The surface of the Mycobacterium tuberculosis transcriptional regulator WhiB1 posed a problem of mixed chemistry. Aromatic and charged side chains lay together on its helices and loops, so a binder had to cover nonpolar surface without leaving buried polar groups unpaired. All structures here were generated by a model, and every effect on binding was computed from them rather than measured.

Target sequence: MDWRHKAVCRDEDPELFFPVGNSGPALAQIADAKLVCNRCPVTTECLSWALNTGQDSGVWGGMSEDERRALKRRNARTKARTGV

Starting minibinder, 67 residues: PSNLSEAELRALVDRAEARVLELMRKYGPGDVRLLRLLKIIRAYRNYGGYARSIDVYIDFFRRIINQ

In silico complex, binder last:
């Protein structure tokens, strides 16, 4: 599990990555979580883990839950054609 | 890092979930924050929290229990 030791979000409060509501503070919290992920050397591994394990909530690997949901829909259609 | 046994950690996670369900009975099952907390707990139980420090999760679960 080498990539987990390199994750910069290791010591962040888990709630930072699960903002609540659709207000300005919630949107700002999503942006803050993404900035943490942008500094992370293992963002790709984190995102793959979230997609493979079915994490449907929170910000993982630099993507919000809505973004991952959309990506999963696109990947499911692409996998049926080409597997990309 | 905390020196909790695997059994102690499982018990902590179970208590945190029970507390969220109890709070949902008090404040309504549709409370967005409580639903979010439940999702975090169940994600940890089902998939592990290994991307984040175990000490952070222990503190998080303890805060939930004490709410």
């Amino acid at each position: 599990m080498d990539w987990r030791h390199k994750a910069v979000c290791r010591d962040e409060d888990p709630e930072l990555f699960f903002p609540v509501g659709n207000s300005g503070p919630a949107l700002a919290q999503i942006a803050d979580a993404k900035l943490v992920c942008n500094r992370c050397p293992v963002t790709t591994e984190c995102l793959s883990w979230a997609l493979n394990t079915g994490q449907d909530s929170g910000v993982w690997g630099g993507m919000s839950e809505d973004e991952r949901r959309a990506l999963k829909r696109r990947n499911a259609r692409t996998k049926a054609r080409t597997g990309v | 890092p905390s020196n909790l046994s695997e059994a102690e950690l499982r018990a902590l996670v179970d208590r945190a979930e029970a507390r969220v369900l109890e709070l949902m009975r008090k404040y309504g099952p549709g409370d967005v924050r409580l639903l979010r907390l439940l999702k975090i707990i169940r994600a940890y139980r089902n998939y592990g929290g290994y991307a984040r420090s175990i000490d952070v999760y222990i503190d998080f679960f303890r805060r939930i229990i004490n709410q």

Each mutant was made from the best design so far, and its substitutions were carried forward only if it ranked higher. Substituted residues always belonged to the binder.

## Mutant 1

Val32 to His in helix 2 was combined with Ser53 to Asn in the following loop and Tyr57 to Met in helix 3. The starting design could not be placed reliably on WhiB1, so its residues had no assignable partners. The substitutions were predicted to be tolerated, without benefit, and the placement stayed uncertain.

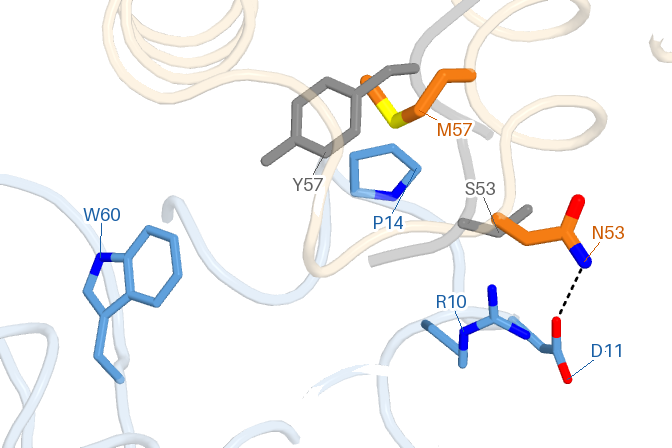
Ser53 to Asn and Tyr57 to Met, with old side chains gray, new ones orange, and target Arg10, Asp11, Pro14 and Trp60 blue. These views use one predicted model apiece and draw its polar contacts as dashes; only those that persist from model to model count as bonds in the text.

## Mutant 2

Arg36 to Val and Ala43 to Asn in helix 2, with Ser53 to Asp in the loop, made the binder more negative. This mutant ranked lower than the start, with no dependable binding mode to show why.

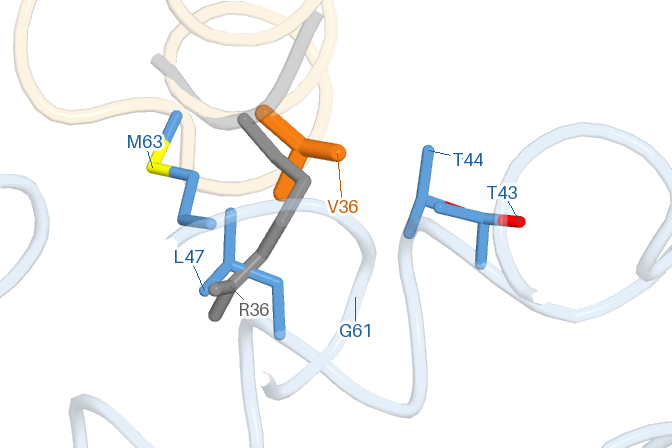
Arg36 to Val, with the old binder overlaid on the new pose, near target Thr43, Thr44, Leu47 and Met63.

## Mutant 3

Tyr50 to Met replaced an aromatic loop residue with a flexible thioether. Predicted affinity was essentially unchanged, and the interface remained undefined.

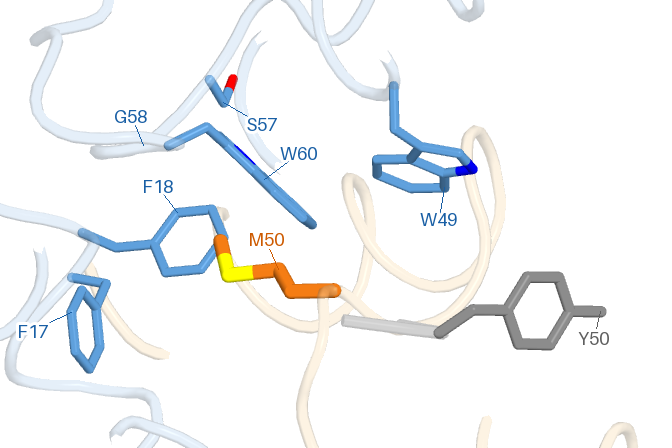
Tyr50 to Met, with the binders overlaid, near target Phe17, Phe18, Trp49 and Trp60.

## Mutant 4

Val32 to Trp and Ala43 to Ser altered helix 2, while Arg52 to Leu removed a charge from the loop. The mutant ranked about level with the start and likewise lacked a convincing orientation.

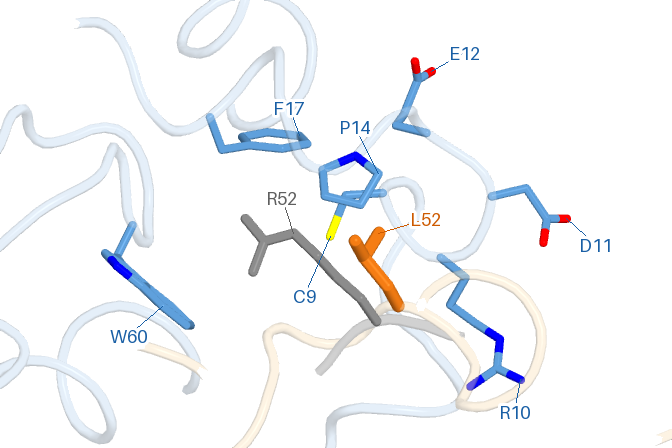
Arg52 to Leu beside target Cys9, Arg10, Pro14 and Phe17.

## Mutant 5

Tyr47 to Lys in helix 2 and Ile54 to Arg in helix 3 added positive charges, and Ala51 to Gly removed a methyl group between them. The calculation disfavored the set, although no trustworthy contacts emerged to explain this.

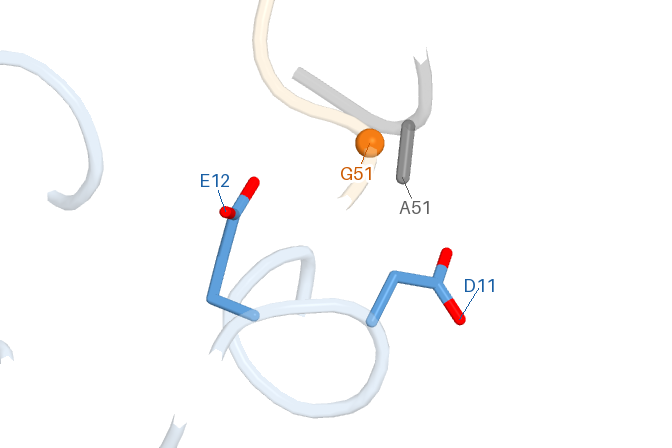
Ala51 to Gly, with the binders superimposed, near target Asp11 and Glu12.

## Mutant 6

Arg52 to Trp in the loop and Val56 to Tyr in helix 3 introduced large rings, while Tyr47 to Thr and Arg63 to Ser shortened two helical side chains. Predicted affinity decreased, and the docking was still ambiguous.

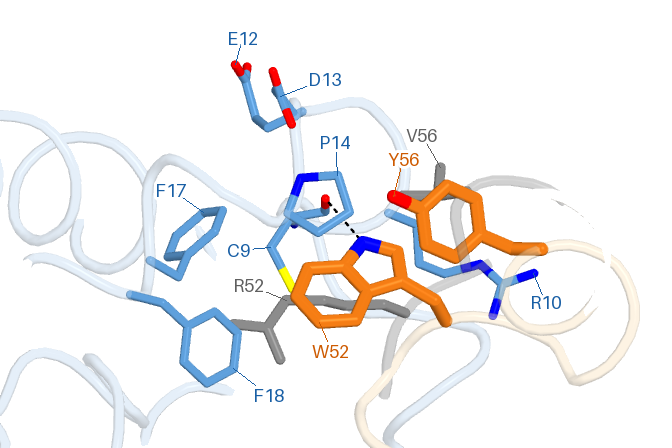
Arg52 to Trp and Val56 to Tyr beside target Arg10, Pro14, Phe17 and Phe18.

## Mutant 7

Val32 to Tyr and Lys39 to Leu in helix 2 accompanied Val56 to Tyr, adding aromatic bulk and removing a charge. The combination was predicted to be damaging. Without a settled geometry, the cause could not be traced.

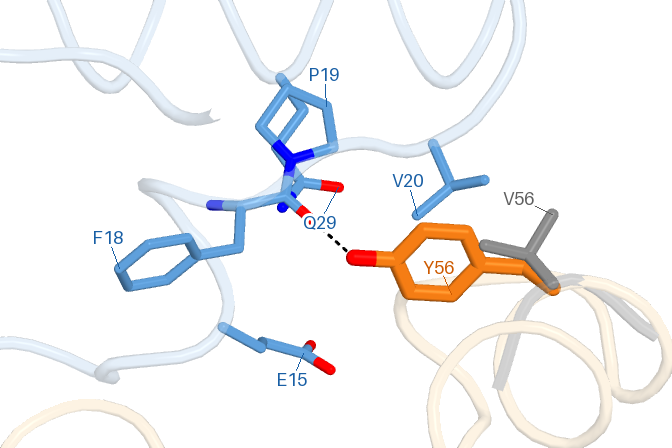
Val56 to Tyr, with the binders overlaid, near target Glu15, Phe18, Val20 and Gln29.

## Mutant 8

Three consecutive loop residues changed: Ala51 to Gly, Arg52 to His and Ser53 to Asn. The mutant ranked slightly lower than the start, and its position on the target was unresolved.

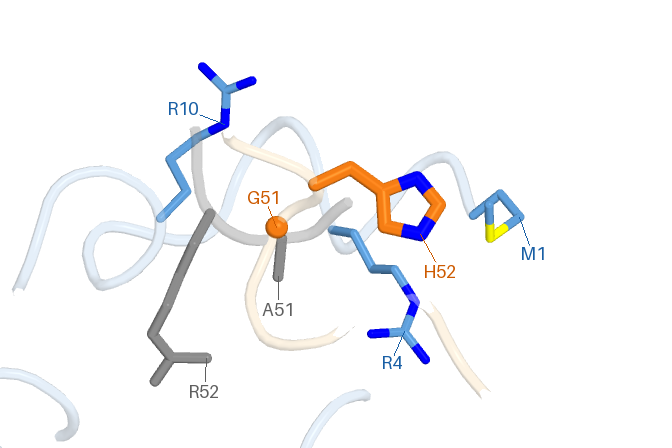
Arg52 to His and Ala51 to Gly, with the binders superimposed, near target Met1, Arg4 and Arg10.

## Mutant 9

Tyr47 to Asn, Arg52 to His, Ser53 to Phe and Val56 to Ser remodelled the loop and its flanks. The calculation was indifferent to them, and no clear interface formed.

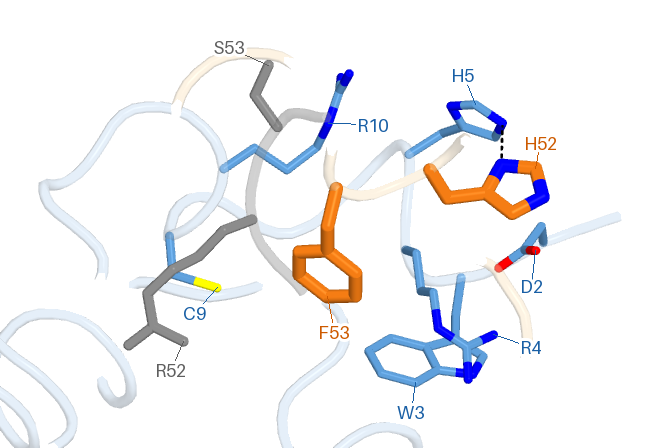
Arg52 to His and Ser53 to Phe, with the binders overlaid, near target Trp3, Arg4, Cys9 and Arg10.

## Mutant 10

Tyr47 to Asn alone exchanged a ring for a small amide. Predicted affinity fell relative to the start. Asparagine's low helix propensity may have contributed, but there were no reliable contacts to interpret.

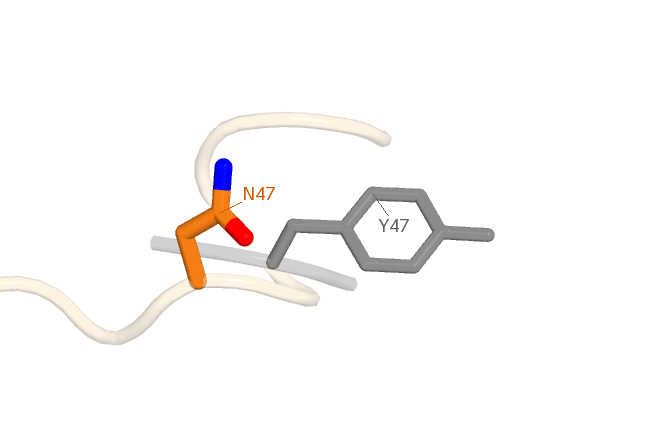
Tyr47 to Asn, with the binders overlaid and no target residue near enough to draw.

## Mutant 11

Ile40 to Val in helix 2 joined Tyr50 to Val and Arg52 to Gln in the loop, shrinking three residues that had no established partners. The mutant ranked higher than the start and became the best design so far.

A defined interface now appeared. Val40 lay against target Pro14, Glu15 and Phe18. Val50 met target Phe18 and Trp60, and its backbone hydrogen-bonded to Arg4. Gln52 hydrogen-bonded to the backbone of target Cys9 and rested against Arg10, Pro14 and Phe17. Smaller side chains may have allowed a closer approach, and a neutral amide plausibly suited the neighborhood of target Arg10, but the individual contributions were not separated.

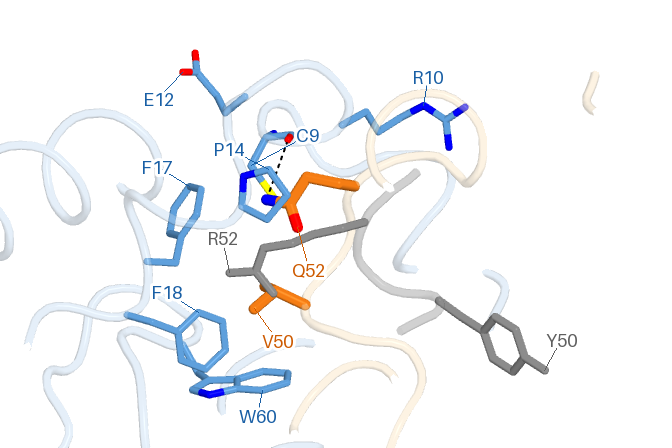
Arg52 to Gln and Tyr50 to Val beside target Cys9, Arg10, Phe17, Phe18 and Trp60.

## Mutant 12

Arg33 to Lys, Val40 to Ile, Tyr47 to Asn and Gln52 to Phe were introduced together. Arg33 had formed a salt bridge with target Glu15, and Tyr47 had touched target Gln55; Val40 and Gln52 had made the contacts just described. The set was disfavored relative to mutant 11.

Lys33 and Ile40 kept their predecessors' partners, and Asn47 shifted to target Trp49. Phe52 reached target Phe18 and Trp60 but could not hydrogen-bond to Cys9. Elsewhere, binder Arg36 gained hydrogen bonds, while Lys39 left target Phe18 and Val20. The broader nonpolar contact perhaps failed to repay the loss of the amide's bond.

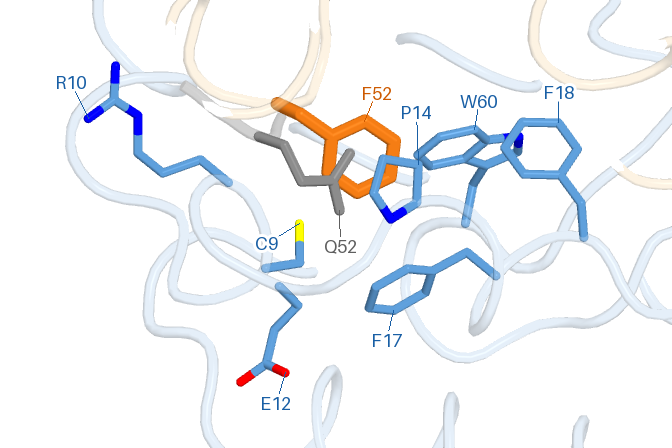
Gln52 to Phe among target Cys9, Pro14, Phe17, Phe18 and Trp60.

## Mutant 13

The substitutions were Val40 to Phe, Gly49 to Gln, Gln52 to Lys and Phe60 to Tyr. Val40 and the helix 3 residue Phe60 had both touched target Pro14, while Gly49 and Gln52 in the loop had hydrogen-bonded to target Arg4 and Cys9, respectively. Predicted affinity decreased sharply, and the binder could no longer be placed with confidence. Crowding at position 40 or a positive charge near target Arg10 could have been responsible.

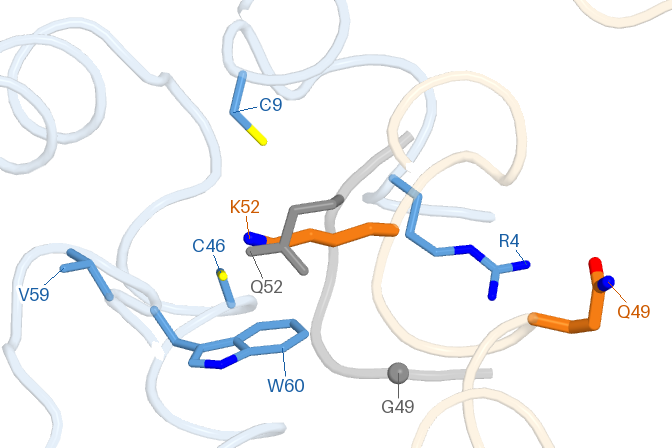
Gln52 to Lys and Gly49 to Gln, with the binders overlaid, near target Arg4, Cys9 and Trp60.

## Mutant 14

Ala7 to Glu in helix 1 came with Leu37 to Ala in helix 2, Val50 to Pro and Gln52 to His. Ala7 had no persistent partner, Leu37 had leaned on target Glu15, and Val50 and Gln52 had hydrogen-bonded to target Arg4 and Cys9. The mutant ranked lower than mutant 11.

Glu7 made no lasting contact, and Ala37 only grazed target Glu15. Pro50 retained the aromatic partners but lost the bond to target Arg4. His52 bonded to the backbones of target Cys9 and Glu12. Thinner packing at position 37 or a stiffened loop may have outweighed that gain.

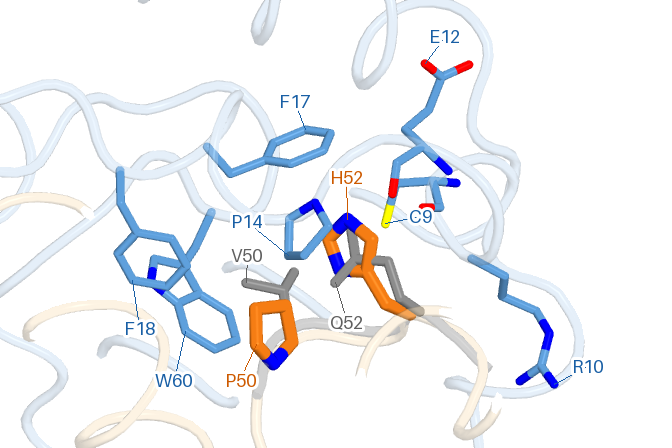
Gln52 to His and Val50 to Pro beside target Cys9, Glu12, Phe18 and Trp60.

## Mutant 15

Asp31 to Asn, Leu37 to Tyr, Tyr47 to His and Gly49 to Ser changed helix 2 and its adjoining loops. Asp31 had no regular partner, whereas Leu37, Tyr47 and Gly49 had engaged target Glu15, Gln55 and Arg4, respectively. The calculation strongly favored this mutant over mutant 11, and all four substitutions were kept.

Tyr37 stayed against target Glu15, and His47 contacted target Trp49 and Trp60 as well as Gln55. Binder Val50 gained target Trp3 and Trp49, and binder Ala51 also reached Trp3. Neither Asn31 nor Ser49 held a steady contact, and the backbone bonds from positions 49 and 50 to target Arg4 disappeared. Fuller coverage of the tryptophans was a likely explanation, although no single substitution could be credited.

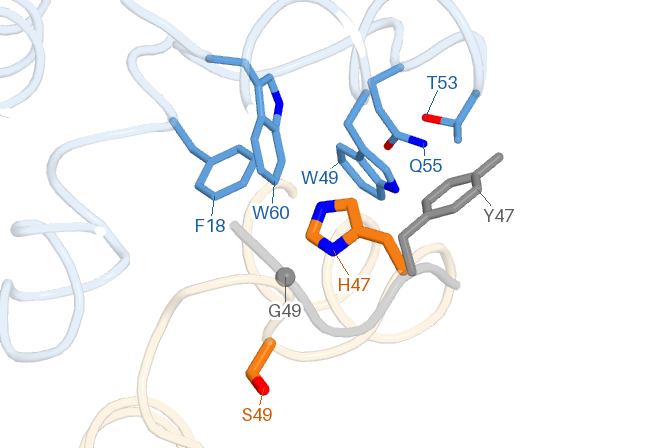
Tyr47 to His and Gly49 to Ser beside target Trp49, Gln55 and Trp60.

## Mutant 16

Ile54 to Val shortened a helix 3 residue that had no consistent contact with WhiB1. It was predicted to be advantageous over mutant 15 and was retained. Val54 also stayed off the target, while binder His47 and Ala51 lost contact with target Gln55 and Trp3, respectively. The contacts did not explain the improvement, which may have arisen within the binder.

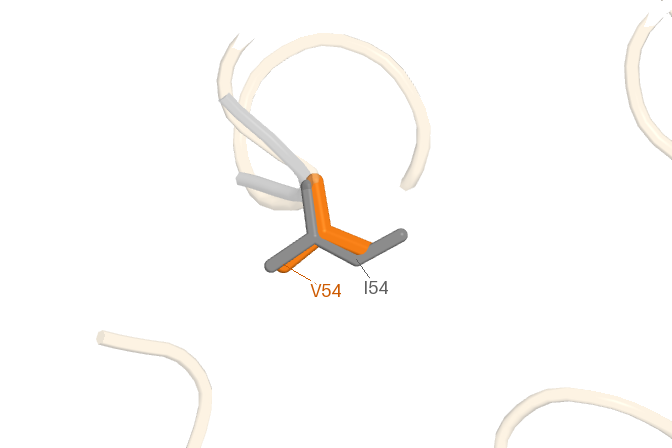
Ile54 to Val, with no target residue near enough to draw.

## Mutant 17

Tyr37 to His, Val50 to Met, Gln52 to His and Val56 to Ser spanned the interface. In that order, the old residues had engaged the target at Glu15; Trp3, Trp49 and Trp60; Cys9, Glu12 and Phe17; and Asp11 and Pro14. The mutant ranked far lower than mutant 16.

His37 hydrogen-bonded to target Glu15, and the backbones of Met50 and His52 bonded to target Arg4. However, position 52 lost its bonds to the target backbone, Met50 missed target Trp3, and binder His47 left target Trp49 and Trp60. Ser56 merely brushed the surface. The new polar contacts apparently could not offset these losses.

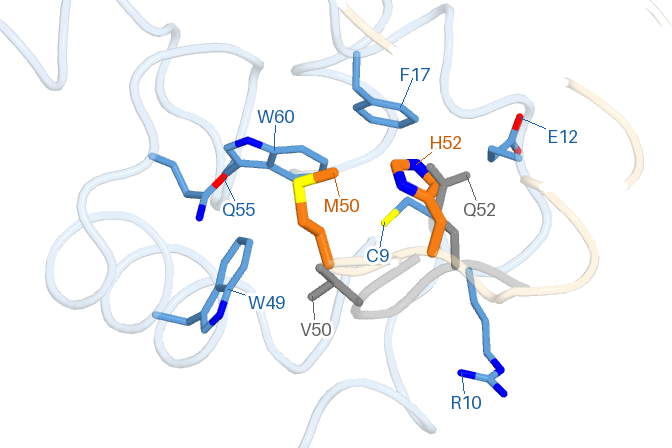
Gln52 to His and Val50 to Met beside target Cys9, Phe17, Trp49 and Trp60.

## Mutant 18

Val56 to Gln placed a longer, polar side chain where valine had rested on target Asp11 and Pro14. It was predicted to be severely damaging relative to mutant 16.

Gln56 kept both partners, but contacts shifted elsewhere. Binder Val40, Asn46 and Gln52 lost target Glu15, Gln55 and Phe17, respectively, while binder Arg36 gained a hydrogen bond to target Gln29. This suggested that compact valine seated helix 3 against the proline ring in a way that glutamine could not.

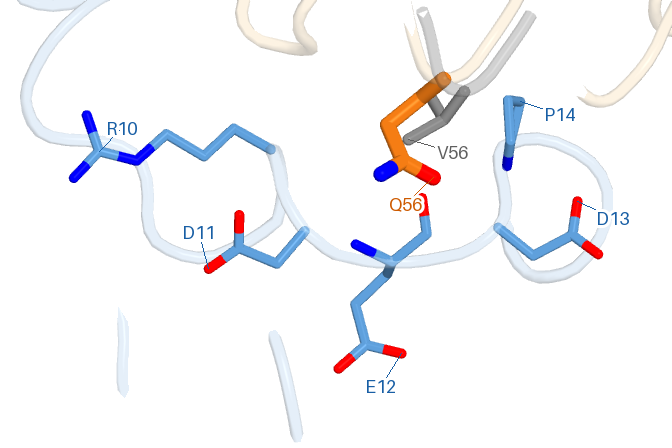
Val56 to Gln beside target Arg10, Asp11, Asp13 and Pro14.

## The final design and what the site favored

Mutant 16 was the best overall, ranking far higher than the start and having a confidently modelled interface. It carried Asp31 to Asn, Leu37 to Tyr, Ile40 to Val, Tyr47 to His, Gly49 to Ser, Tyr50 to Val, Arg52 to Gln and Ile54 to Val.

Final sequence: PSNLSEAELRALVDRAEARVLELMRKYGPGNVRLLRYLKVIRAYRNHGSVAQSVDVYIDFFRRIINQ

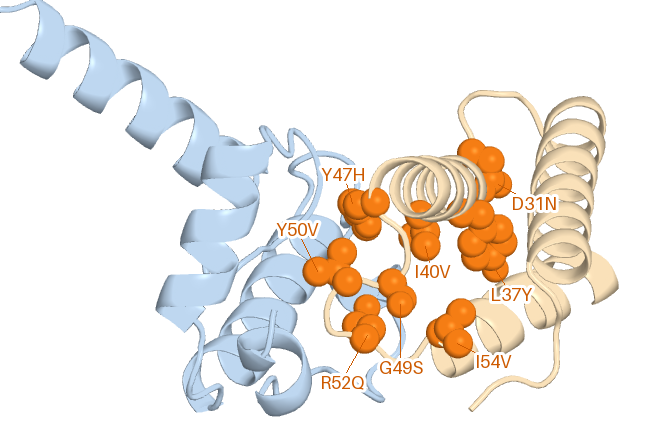
The final complex, with the target pale blue, the binder pale orange and side chains differing from the start as orange spheres.

The predictions favored moderately sized side chains against the target's rings: binder Val40 and Ala43 on Phe18, His47 and Val50 on the tryptophans, and Val56 on Pro14. They also favored designs with a neutral amide at position 52, bonded to the backbones of target Cys9 and Glu12, and a bulky Tyr37 against target Glu15. Basic residues inherited from the start complemented the target's acids, with Arg36 pairing with Glu15, Lys39 with Glu65, and Arg63 with Asp13 and Glu15.

Single substitutions gave the firmest predicted preferences, for valine over glutamine at position 56 and over isoleucine at position 54. Evidence from combined substitutions argued more tentatively against enlarging position 40, shrinking position 37, or replacing Val50 or Gln52. Hydrogen bonds to target Arg4 appeared dispensable, and the calculation did not favor gaining them at the expense of contact with the tryptophans.